# Nanobody substitutions against a putative quinol monooxygenase from Acuticoccus

The nanobody covers a helical face of this putative quinol monooxygenase from Acuticoccus, along with a neighbouring loop and strand. The surface mixes acidic and basic side chains with small nonpolar patches. All structures and binding effects described here are predicted by computation, not measured.

Target sequence: MPKVAILPIFELRPGCRPDFVARVKRQRDDTLREEPGCLRFDVLEPDIASDRVVLYEVYETQDDLDRHRETAHYASFREDTDPLVQSVDRSVFTVLD

Starting nanobody sequence: QVQLVESGGGLVQAGGSLRLSCAASRRNISRYDMAWFRQAPGKEREFVAKIKSDGGSTTYGDSVKGRFTISRDKGKNTVYLQMDSLKPEDTAVYYCAAVPFNYTITGADFFDYWGQGTQVTVSS

In silico complex, binder last:
């Protein structure tokens, strides 16, 4: 089974970037620590000042991504951060060899 | 991956009724908040109804309150949208959506899984 990647692009509500970044770094750490199926989790910021944050996540399988979304730590992350988000672009990609 | 397949769309006259179904597979929807959204041509996707994973509490968009009812059958892993007193304004592609756990936010961006949609056309 090929690896899967996601590249969520968050447009944050004004002034919410510091709180969102702090919280998502904790989500990154929880995911990498608790989920062997999470192979990569980067928190990215644009070169210029903006309310945008991008994540780059890679999972061993689609089933690993589905399990990630069902974890308690992911639910807690969503509860804390969804109110900070103006919009988000979500897509799933297959990693090519 | 949760797979969602909508059915039950079609052409109906104003004042009529339709029942949409959303059959889920590969995951049990009992742990998922399930929702219906709709999109008319040239418009953004609009929230229609949501049923929460715990307790089954429901939320409705203002334009459909009192006319539409969301329900689920956990044994059949299926969510329904009963649409009564249909109006031409209800014409749209209707999408089933799902997200794990019991979230309060209803914007389309916050749902993780989507069906391909079913067309509902209400003629005057």
């Amino acid at each position: 089974m090929p690896k899967v990647a996601i590249l969520p692009i968050f447009e944050l509500r004004p002034g919410c970037r510091p709180d969102f970044v702090a919280r998502v770094k904790r989500q990154r750490d929880d995911t990498l620590r608790e989920e062997p199926g999470c192979l990569r989790f980067d928190v990215l910021e644009p070169d210029i000042a903006s309310d945008r944050v991008v994540l780059y996540e890679v999972y061993e399988t689609q089933d690993d991504l589905d399990r990630h979304r069902e974890t308690a730590h992911y639910a807690s992350f969503r509860e804390d951060t969804d109110p900070l988000v103006q919009s988000v672009d979500r897509s799933v990609f297959t990693v090519l060899d | 991956q949760v797979q969602l397949v909508e059915s039950g769309g079609g052409l109906v006259q104003a004042g009529g009724s339709l029942r949409l179904s959303c059959a889920a597979s590969r995951r049990n929807i009992s742990r998922y908040d399930m929702a219906w959204f709709r999109q008319a041509p040239g418009k953004e996707r609009e929230f229609v109804a949501k049923i929460k994973s715990d307790g089954g509490s429901t939320t409705y968009g203002d334009s459909v309150k009192g006319r539409f009812t969301i329900s689920r059958d956990k044994g059949k892993n299926t969510v329904y949208l009963q649409m009564d007193s249909l109006k031409p304004e209800d014409t749209a592609v209707y999408y089933c959506a799902a997200v794990p756990f019991n979230y309060t936010i209803t914007g389309a961006d916050f749902f993780d899984y989507w069906g391909q949609g079913t067309q509902v056309t209400v003629s005057s």

Numbering runs sequentially along each chain and follows no antibody scheme. On the target, the helical part of the site extends from Gln62 to Pro83, Val85 lies in the loop, and Ser87, Val88 and Arg90 lie on the strand. The starting binder meets the helices with its N-terminus, CDR1 and CDR3, and CDR3 also reaches the strand.

Every substitution is in the binder. Each design is built on the best one so far, called the template, and is compared with it.

## Lysine 52 to serine

With this CDR2 substitution, the design ranks better and becomes the template. Neither lysine nor serine holds a steady contact with the target. Elsewhere in the binder, Arg27 gains packing against target Asp66 and Tyr32 against target Glu70, while Arg31 loses its salt bridge to Glu70. Any benefit seems indirect, and the contacts do not explain it.

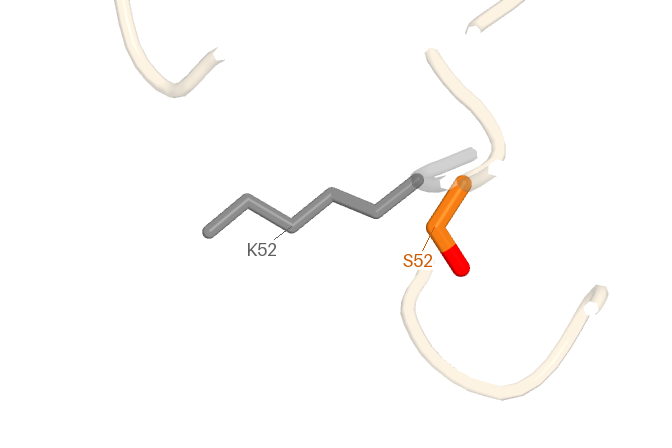
Lysine 52 to serine, with no target residue near enough to draw; close-ups show old side chains in gray, new ones in orange and target residues in blue. These views use one predicted model apiece and draw its polar contacts as dashes; some don't hold up in repeat predictions, and the text doesn't count them.

## Tyrosine 103 to leucine and isoleucine 105 to phenylalanine

This CDR3 pair ranks better, and both substitutions are carried forward. Binder Tyr103 packs against target Arg78, whereas leucine only grazes Arg78 and Asp82. At position 105, isoleucine rests on target Asp82 and phenylalanine extends that contact to Pro83. An aromatic face suits a proline ring and may supply the gain, but neither substitution is tested alone.

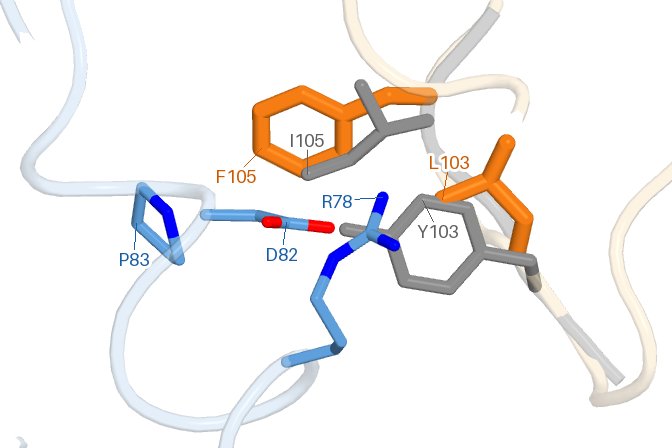
Tyrosine 103 to leucine and isoleucine 105 to phenylalanine, beside target Arg78, Asp82 and Pro83.

## Arginine 27 to tyrosine, phenylalanine 110 to leucine and aspartate 112 to glycine

The design ranks far worse, and no reliable binding pose emerges. In the template, Arg27 of CDR1 forms salt bridges with target Asp63 and Glu70. In CDR3, Phe110 lies against target Asp82 and Val85, and Asp112 pairs with target Arg78. The substitutions remove charges at both positions 27 and 112 and shrink a nonpolar contact, so the cause cannot be singled out.

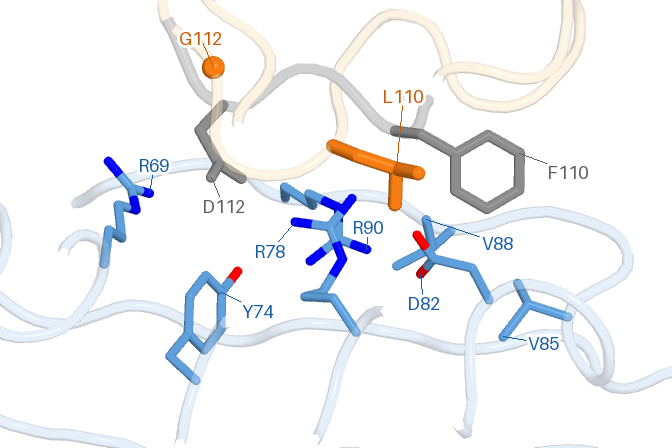
Phenylalanine 110 to leucine and aspartate 112 to glycine, overlaid on the template's pose near target Arg69, Arg78, Asp82 and Val85.

## Phenylalanine 105 to lysine and phenylalanine 110 to glutamate

Together these rank far worse, leaving the binder without a dependable placement. The template's rings cover target Asp82, Pro83 and Val85. Charged replacements are costly to shield from water and probably suit that patch poorly. Glutamate would also sit near the like charge of Asp82.

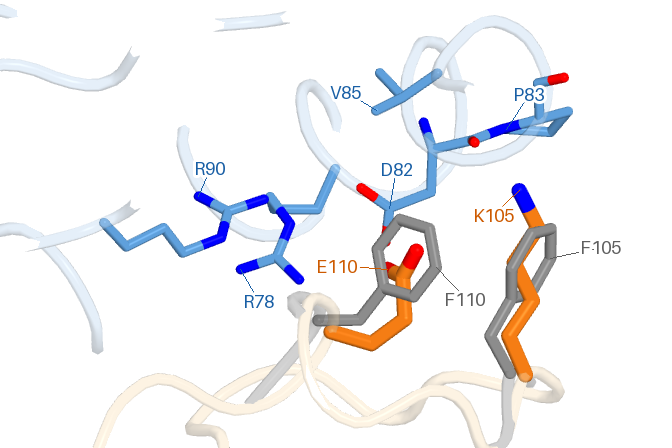
Phenylalanine 105 to lysine and phenylalanine 110 to glutamate, overlaid on the template's pose near target Asp82, Pro83 and Val85.

## Phenylalanine 101 to isoleucine, phenylalanine 105 to valine and tyrosine 113 to tryptophan

These CDR3 substitutions give a design that ranks far worse. Ile101 keeps the phenylalanine's contacts with target Tyr74, Ala75 and Arg78. Val105 retains target Asp82 but no longer reaches Pro83. Trp113 stays against target Arg69 but loses the tyrosine's hydrogen bond and packing with Asp66.

Binder Gln1 and Arg27 also lose packing against target Gln62 and Asp66, respectively. A salt bridge gained between binder Asp112 and target Arg90 apparently does not offset these losses.

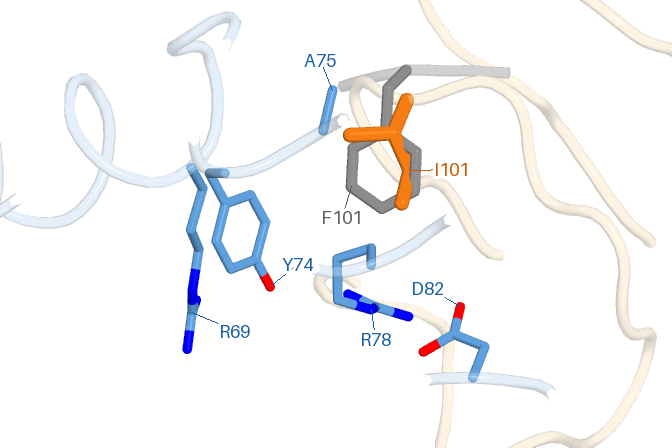
Phenylalanine 101 to isoleucine, with target Tyr74, Ala75 and Arg78.

## Phenylalanine 101 to glutamine and tyrosine 113 to isoleucine

The result ranks far worse, and its position on the target is uncertain. Glutamine puts a polar amide where a ring lies against target Tyr74, Ala75 and Arg78. Isoleucine has no hydroxyl to reproduce the hydrogen bond from binder Tyr113 to target Asp66. Either change could be responsible.

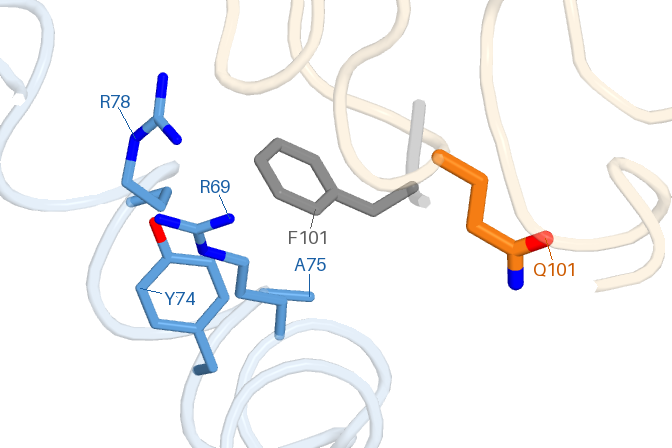
Phenylalanine 101 to glutamine, with target Tyr74, Ala75 and Arg78.

## Phenylalanine 101 to aspartate and aspartate 112 to tyrosine

This design ranks far worse and yields no trustworthy pose. Aspartate offers little nonpolar surface to the patch around target Tyr74 and Ala75, and neutral tyrosine cannot keep the salt bridge from position 112 to target Arg78. The binder still has a ring and an acid, but their placement seems to matter.

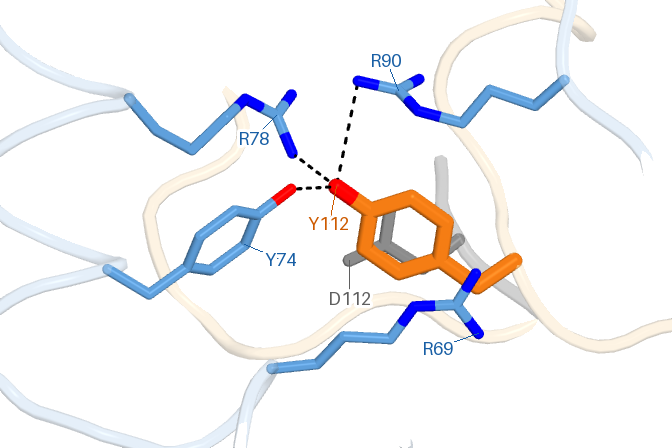
Aspartate 112 to tyrosine, among target Arg69, Tyr74, Arg78 and Arg90.

## Phenylalanine 105 to tryptophan and tyrosine 113 to methionine

The pair ranks far worse than the template. Trp105 keeps target Asp82 and Pro83 and adds Glu79. Met113, however, only brushes target Arg69 and gives up the tyrosine's contacts with Asp66. Binder Asp109 loses packing against target Val88, and binder Asp112 loses packing against Arg69 while gaining a salt bridge to Arg90. The loss at 113 is a plausible cause, though the larger ring may also shift the loop.

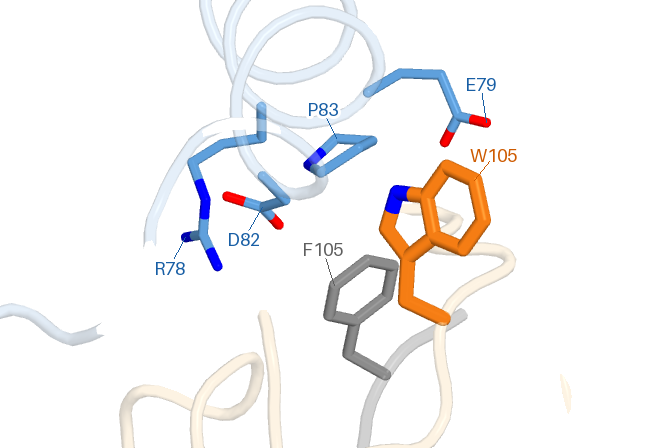
Phenylalanine 105 to tryptophan, beside target Glu79, Asp82 and Pro83.

## Tyrosine 32 to serine, asparagine 102 to aspartate and aspartate 112 to glutamate

The combination ranks better and becomes the template. In CDR1, Ser32 gives up the tyrosine's hydrogen bond and packing with target Glu70. Position 102 in CDR3 has no steady target contact before or after.

Binder Asp112 packs against target Arg69 and pairs with Arg78. Glutamate, one methylene longer, forms salt bridges with Arg69, Arg78 and Arg90, hydrogen-bonds to Tyr74 and adds packing against Arg90. Its reach into this basic cluster is the likeliest explanation, although no design isolates it. At the far end of the site, target Asp63 loses its salt bridge with binder Arg27 and gains a hydrogen bond to the backbone of binder Gln1.

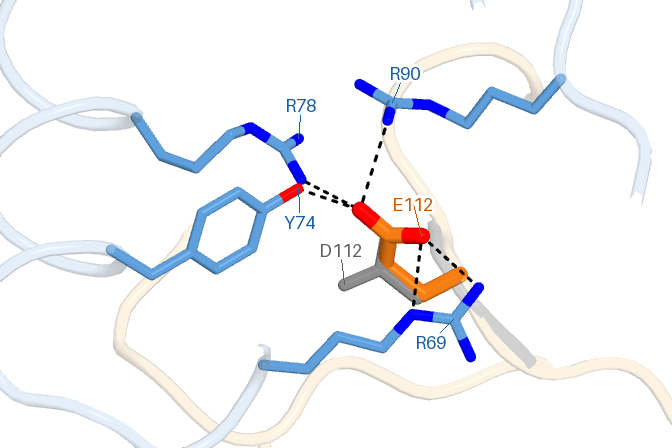
Aspartate 112 to glutamate, among target Arg69, Tyr74, Arg78 and Arg90.

## Phenylalanine 101 to glycine

On its own, this substitution ranks far worse. The ring's contacts with target Tyr74, Ala75 and Arg78 disappear, and glycine makes no steady contact in their place. Binder Leu103 now packs against Arg78 and Glu112 against Tyr74, without rescuing the design. This suggests the patch needs a substantial side chain, though glycine may also loosen CDR3.

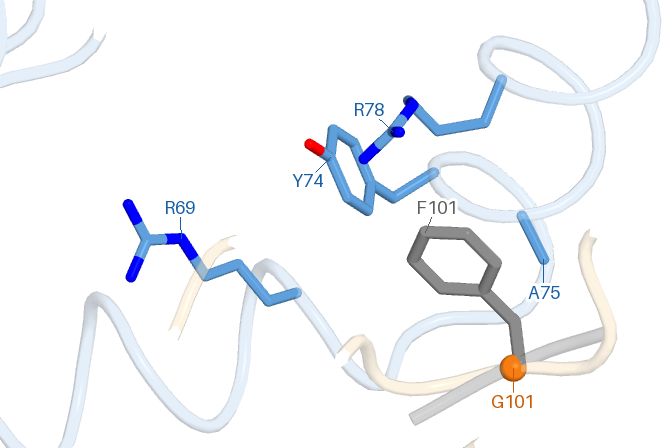
Phenylalanine 101 to glycine, with target Tyr74, Ala75 and Arg78.

## Proline 100 to threonine, phenylalanine 105 to tyrosine and phenylalanine 110 to tyrosine

Here the design ranks far worse, with no convincing pose. Binder Pro100 packs against target Arg69 and Glu70 and restricts the CDR3 backbone, a restraint threonine lacks. The tyrosines keep their rings but bring hydroxyls toward target Asp82, Pro83 and Val85, where there may be no room or suitable partner. Their separate effects are unknown.

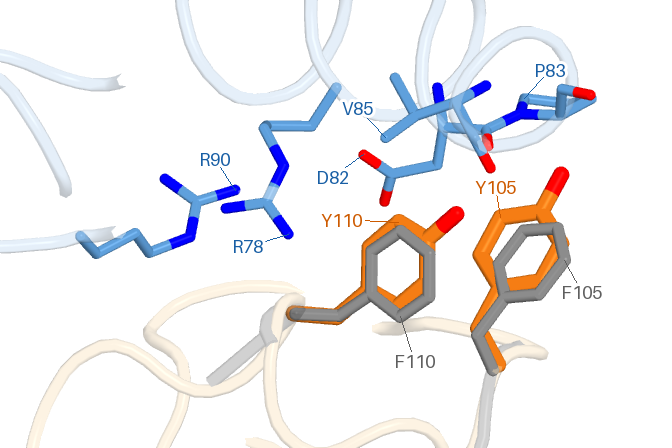
Phenylalanines 105 and 110 to tyrosine, overlaid on the template's pose near target Asp82, Pro83 and Val85.

## Aspartate 109 to methionine and glutamate 112 to tyrosine

Replacing these CDR3 acids produces a design that ranks far worse. Met109 packs along target Gln86, Ser87 and Val88 and keeps its backbone hydrogen bond to Arg90, but loses the aspartate's hydrogen bond to the Val88 backbone. Tyr112 packs against target Arg69, Tyr74 and Arg90 and hydrogen-bonds to Tyr74, Arg78 and Arg90, yet the salt bridges are gone.

Binder Gln1, Arg27 and Phe110 also lose contacts with target Asp63, Asp66 and Val85, respectively. Extensive neutral contact appears to be a poor replacement for negative charge beside these arginines.

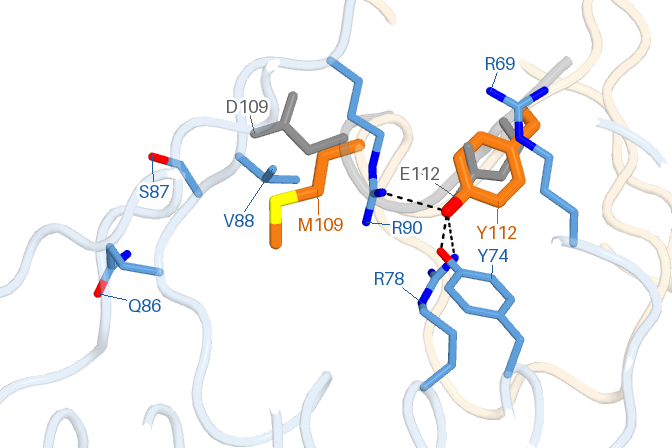
Aspartate 109 to methionine and glutamate 112 to tyrosine, with target Arg69, Arg78, Val88 and Arg90.

## Phenylalanine 110 to proline

This single substitution ranks far worse, and the binder cannot be placed with confidence. Phe110 covers target Asp82 and Val85 while its backbone hydrogen-bonds to Arg78. Proline removes the aromatic ring and constrains the backbone, so it could disturb both the packing and the loop's shape.

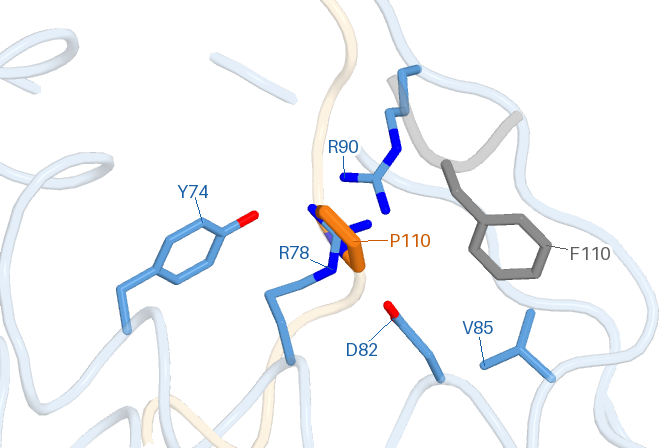
Phenylalanine 110 to proline, overlaid on the template's pose near target Arg78, Asp82 and Val85.

## Phenylalanine 110 to aspartate and glutamate 112 to phenylalanine

The design ranks far worse and lacks a well-defined pose. In the template's arrangement, the new acid would lie near target Asp82 and Val85, and the new ring among target Arg69, Arg78 and Arg90. Both look mismatched, since one risks charge repulsion and the other cannot form salt bridges.

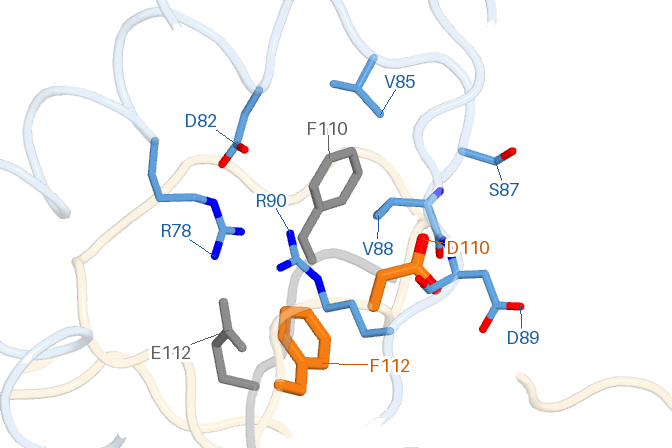
Phenylalanine 110 to aspartate and glutamate 112 to phenylalanine, overlaid on the template's pose near target Arg78, Asp82, Val85 and Arg90.

## Isoleucine 29 to glutamine and aspartate 109 to glutamate

These substitutions rank far worse, with no credible pose predicted. Ile29 in CDR1 makes only a glancing contact with target Glu70, though it may support its own loop. Binder Asp109 hydrogen-bonds to the backbone of target Val88, and the longer glutamate might overshoot that partner despite keeping the charge. The contacts do not settle which change matters.

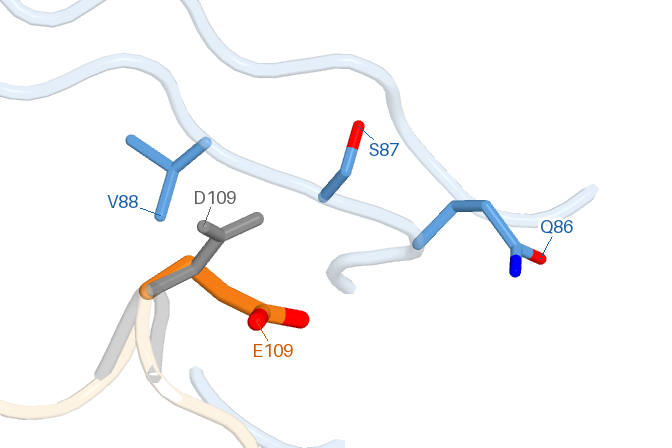
Aspartate 109 to glutamate, overlaid on the template's pose beside target Gln86, Ser87 and Val88.

## Proline 100 to leucine and phenylalanine 101 to arginine

Changing these neighbours gives a design that ranks far worse and has no reliable placement. Leucine drops the backbone restraint that proline provides beside target Arg69 and Glu70. Arginine replaces the ring against target Tyr74 and Ala75 and would bring a positive charge near Arg78, which is probably unfavorable.

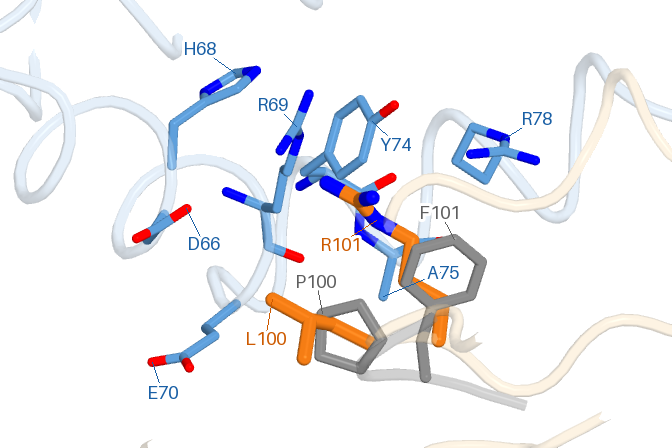
Proline 100 to leucine and phenylalanine 101 to arginine, overlaid on the template's pose near target Arg69, Glu70, Tyr74, Ala75 and Arg78.

## Arginine 27 to asparagine, phenylalanine 105 to lysine and phenylalanine 110 to tyrosine

This set ranks far worse, and its pose is unresolved. Short, neutral asparagine cannot keep the salt bridge from binder Arg27 to target Glu70. The other substitutions add a charge and a hydroxyl near target Pro83 and Val85. Both ends of the interface change, so no one substitution can be blamed.

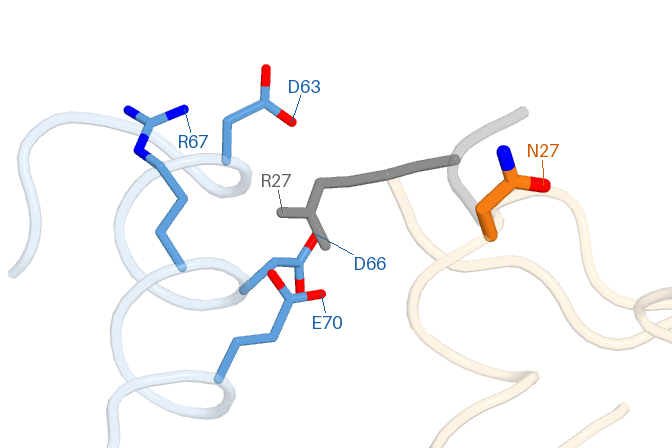
Arginine 27 to asparagine, overlaid on the template's pose near target Asp63, Asp66, Arg67 and Glu70.

## Arginine 27 to glutamine

With only this change, the design ranks far worse and no dependable pose is found. Binder Arg27 packs against target Asp66 and pairs with Glu70. Glutamine is polar but shorter and uncharged, which suggests that this acidic stretch needs arginine's charge, its reach or both.

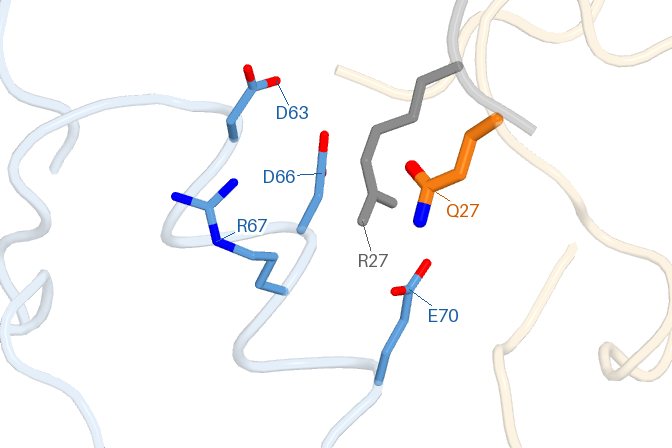
Arginine 27 to glutamine, overlaid on the template's pose near target Asp63, Asp66, Arg67 and Glu70.

## Arginine 27 to lysine, phenylalanine 105 to leucine and phenylalanine 110 to tryptophan

The design ranks far worse, without a trustworthy pose. Each substitution keeps its broad chemical class but alters shape. Lysine lacks arginine's flat guanidinium group for target Glu70, leucine offers no aromatic face to Pro83, and tryptophan may crowd Asp82 and Val85. Whether lysine alone would be tolerated remains open.

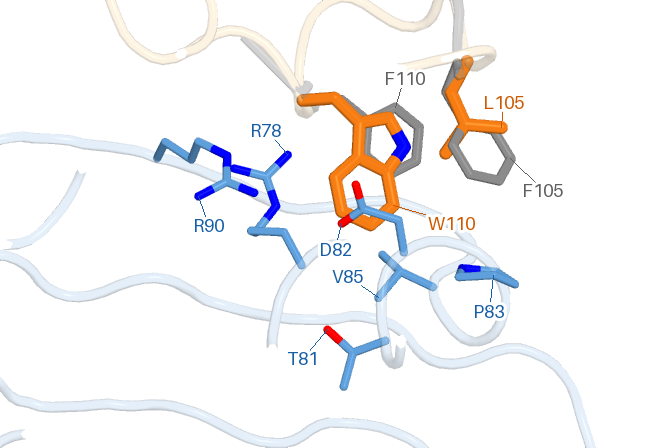
Phenylalanine 105 to leucine and phenylalanine 110 to tryptophan, overlaid on the template's pose near target Asp82, Pro83 and Val85.

## The best design and what the target favors

The best design carries tyrosine 32 to serine, lysine 52 to serine, asparagine 102 to aspartate, tyrosine 103 to leucine, isoleucine 105 to phenylalanine and aspartate 112 to glutamate. It ranks far better than the starting nanobody, and its interface is predicted with confidence.

Final sequence: QVQLVESGGGLVQAGGSLRLSCAASRRNISRSDMAWFRQAPGKEREFVAKISSDGGSTTYGDSVKGRFTISRDKGKNTVYLQMDSLKPEDTAVYYCAAVPFDLTFTGADFFEYWGQGTQVTVSS

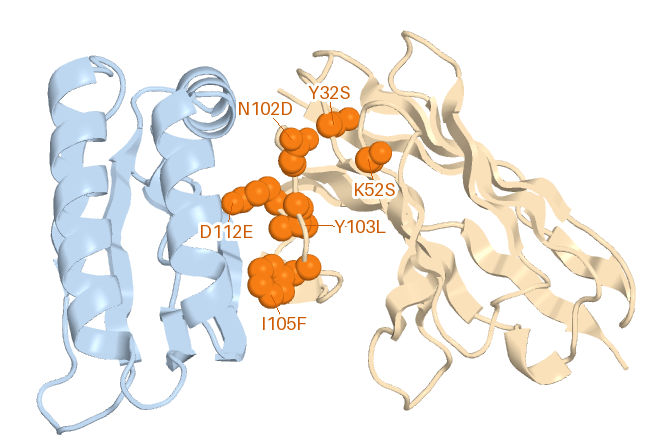
The whole final complex, with the target in pale blue, the binder in pale orange and side chains that differ from the start as orange spheres.

The predictions favor matched charges. Binder position 27 suits arginine, facing target Asp66 and Glu70. Position 112 suits an acid, apparently glutamate, reaching target Arg69, Arg78 and Arg90.

They also favor phenylalanines in CDR3: at 101 against target Tyr74, Ala75 and Arg78, at 105 against Asp82 and Pro83, and at 110 against Asp82 and Val85. Binder Pro100 beside target Arg69 and Glu70, Asp109 bonded to the target strand, and Tyr113 bonded to target Asp66 and Arg69 complete the main interface. Single substitutions support the importance of positions 27, 101 and 110, while the other preferences are inferred from combinations.

The predictions argue against neutralizing positions 27 or 112, shrinking or charging the phenylalanines, and giving up the tyrosine at 113. Added bulk or extra contacts do not appear to compensate for a lost salt bridge or a well-placed hydrogen bond.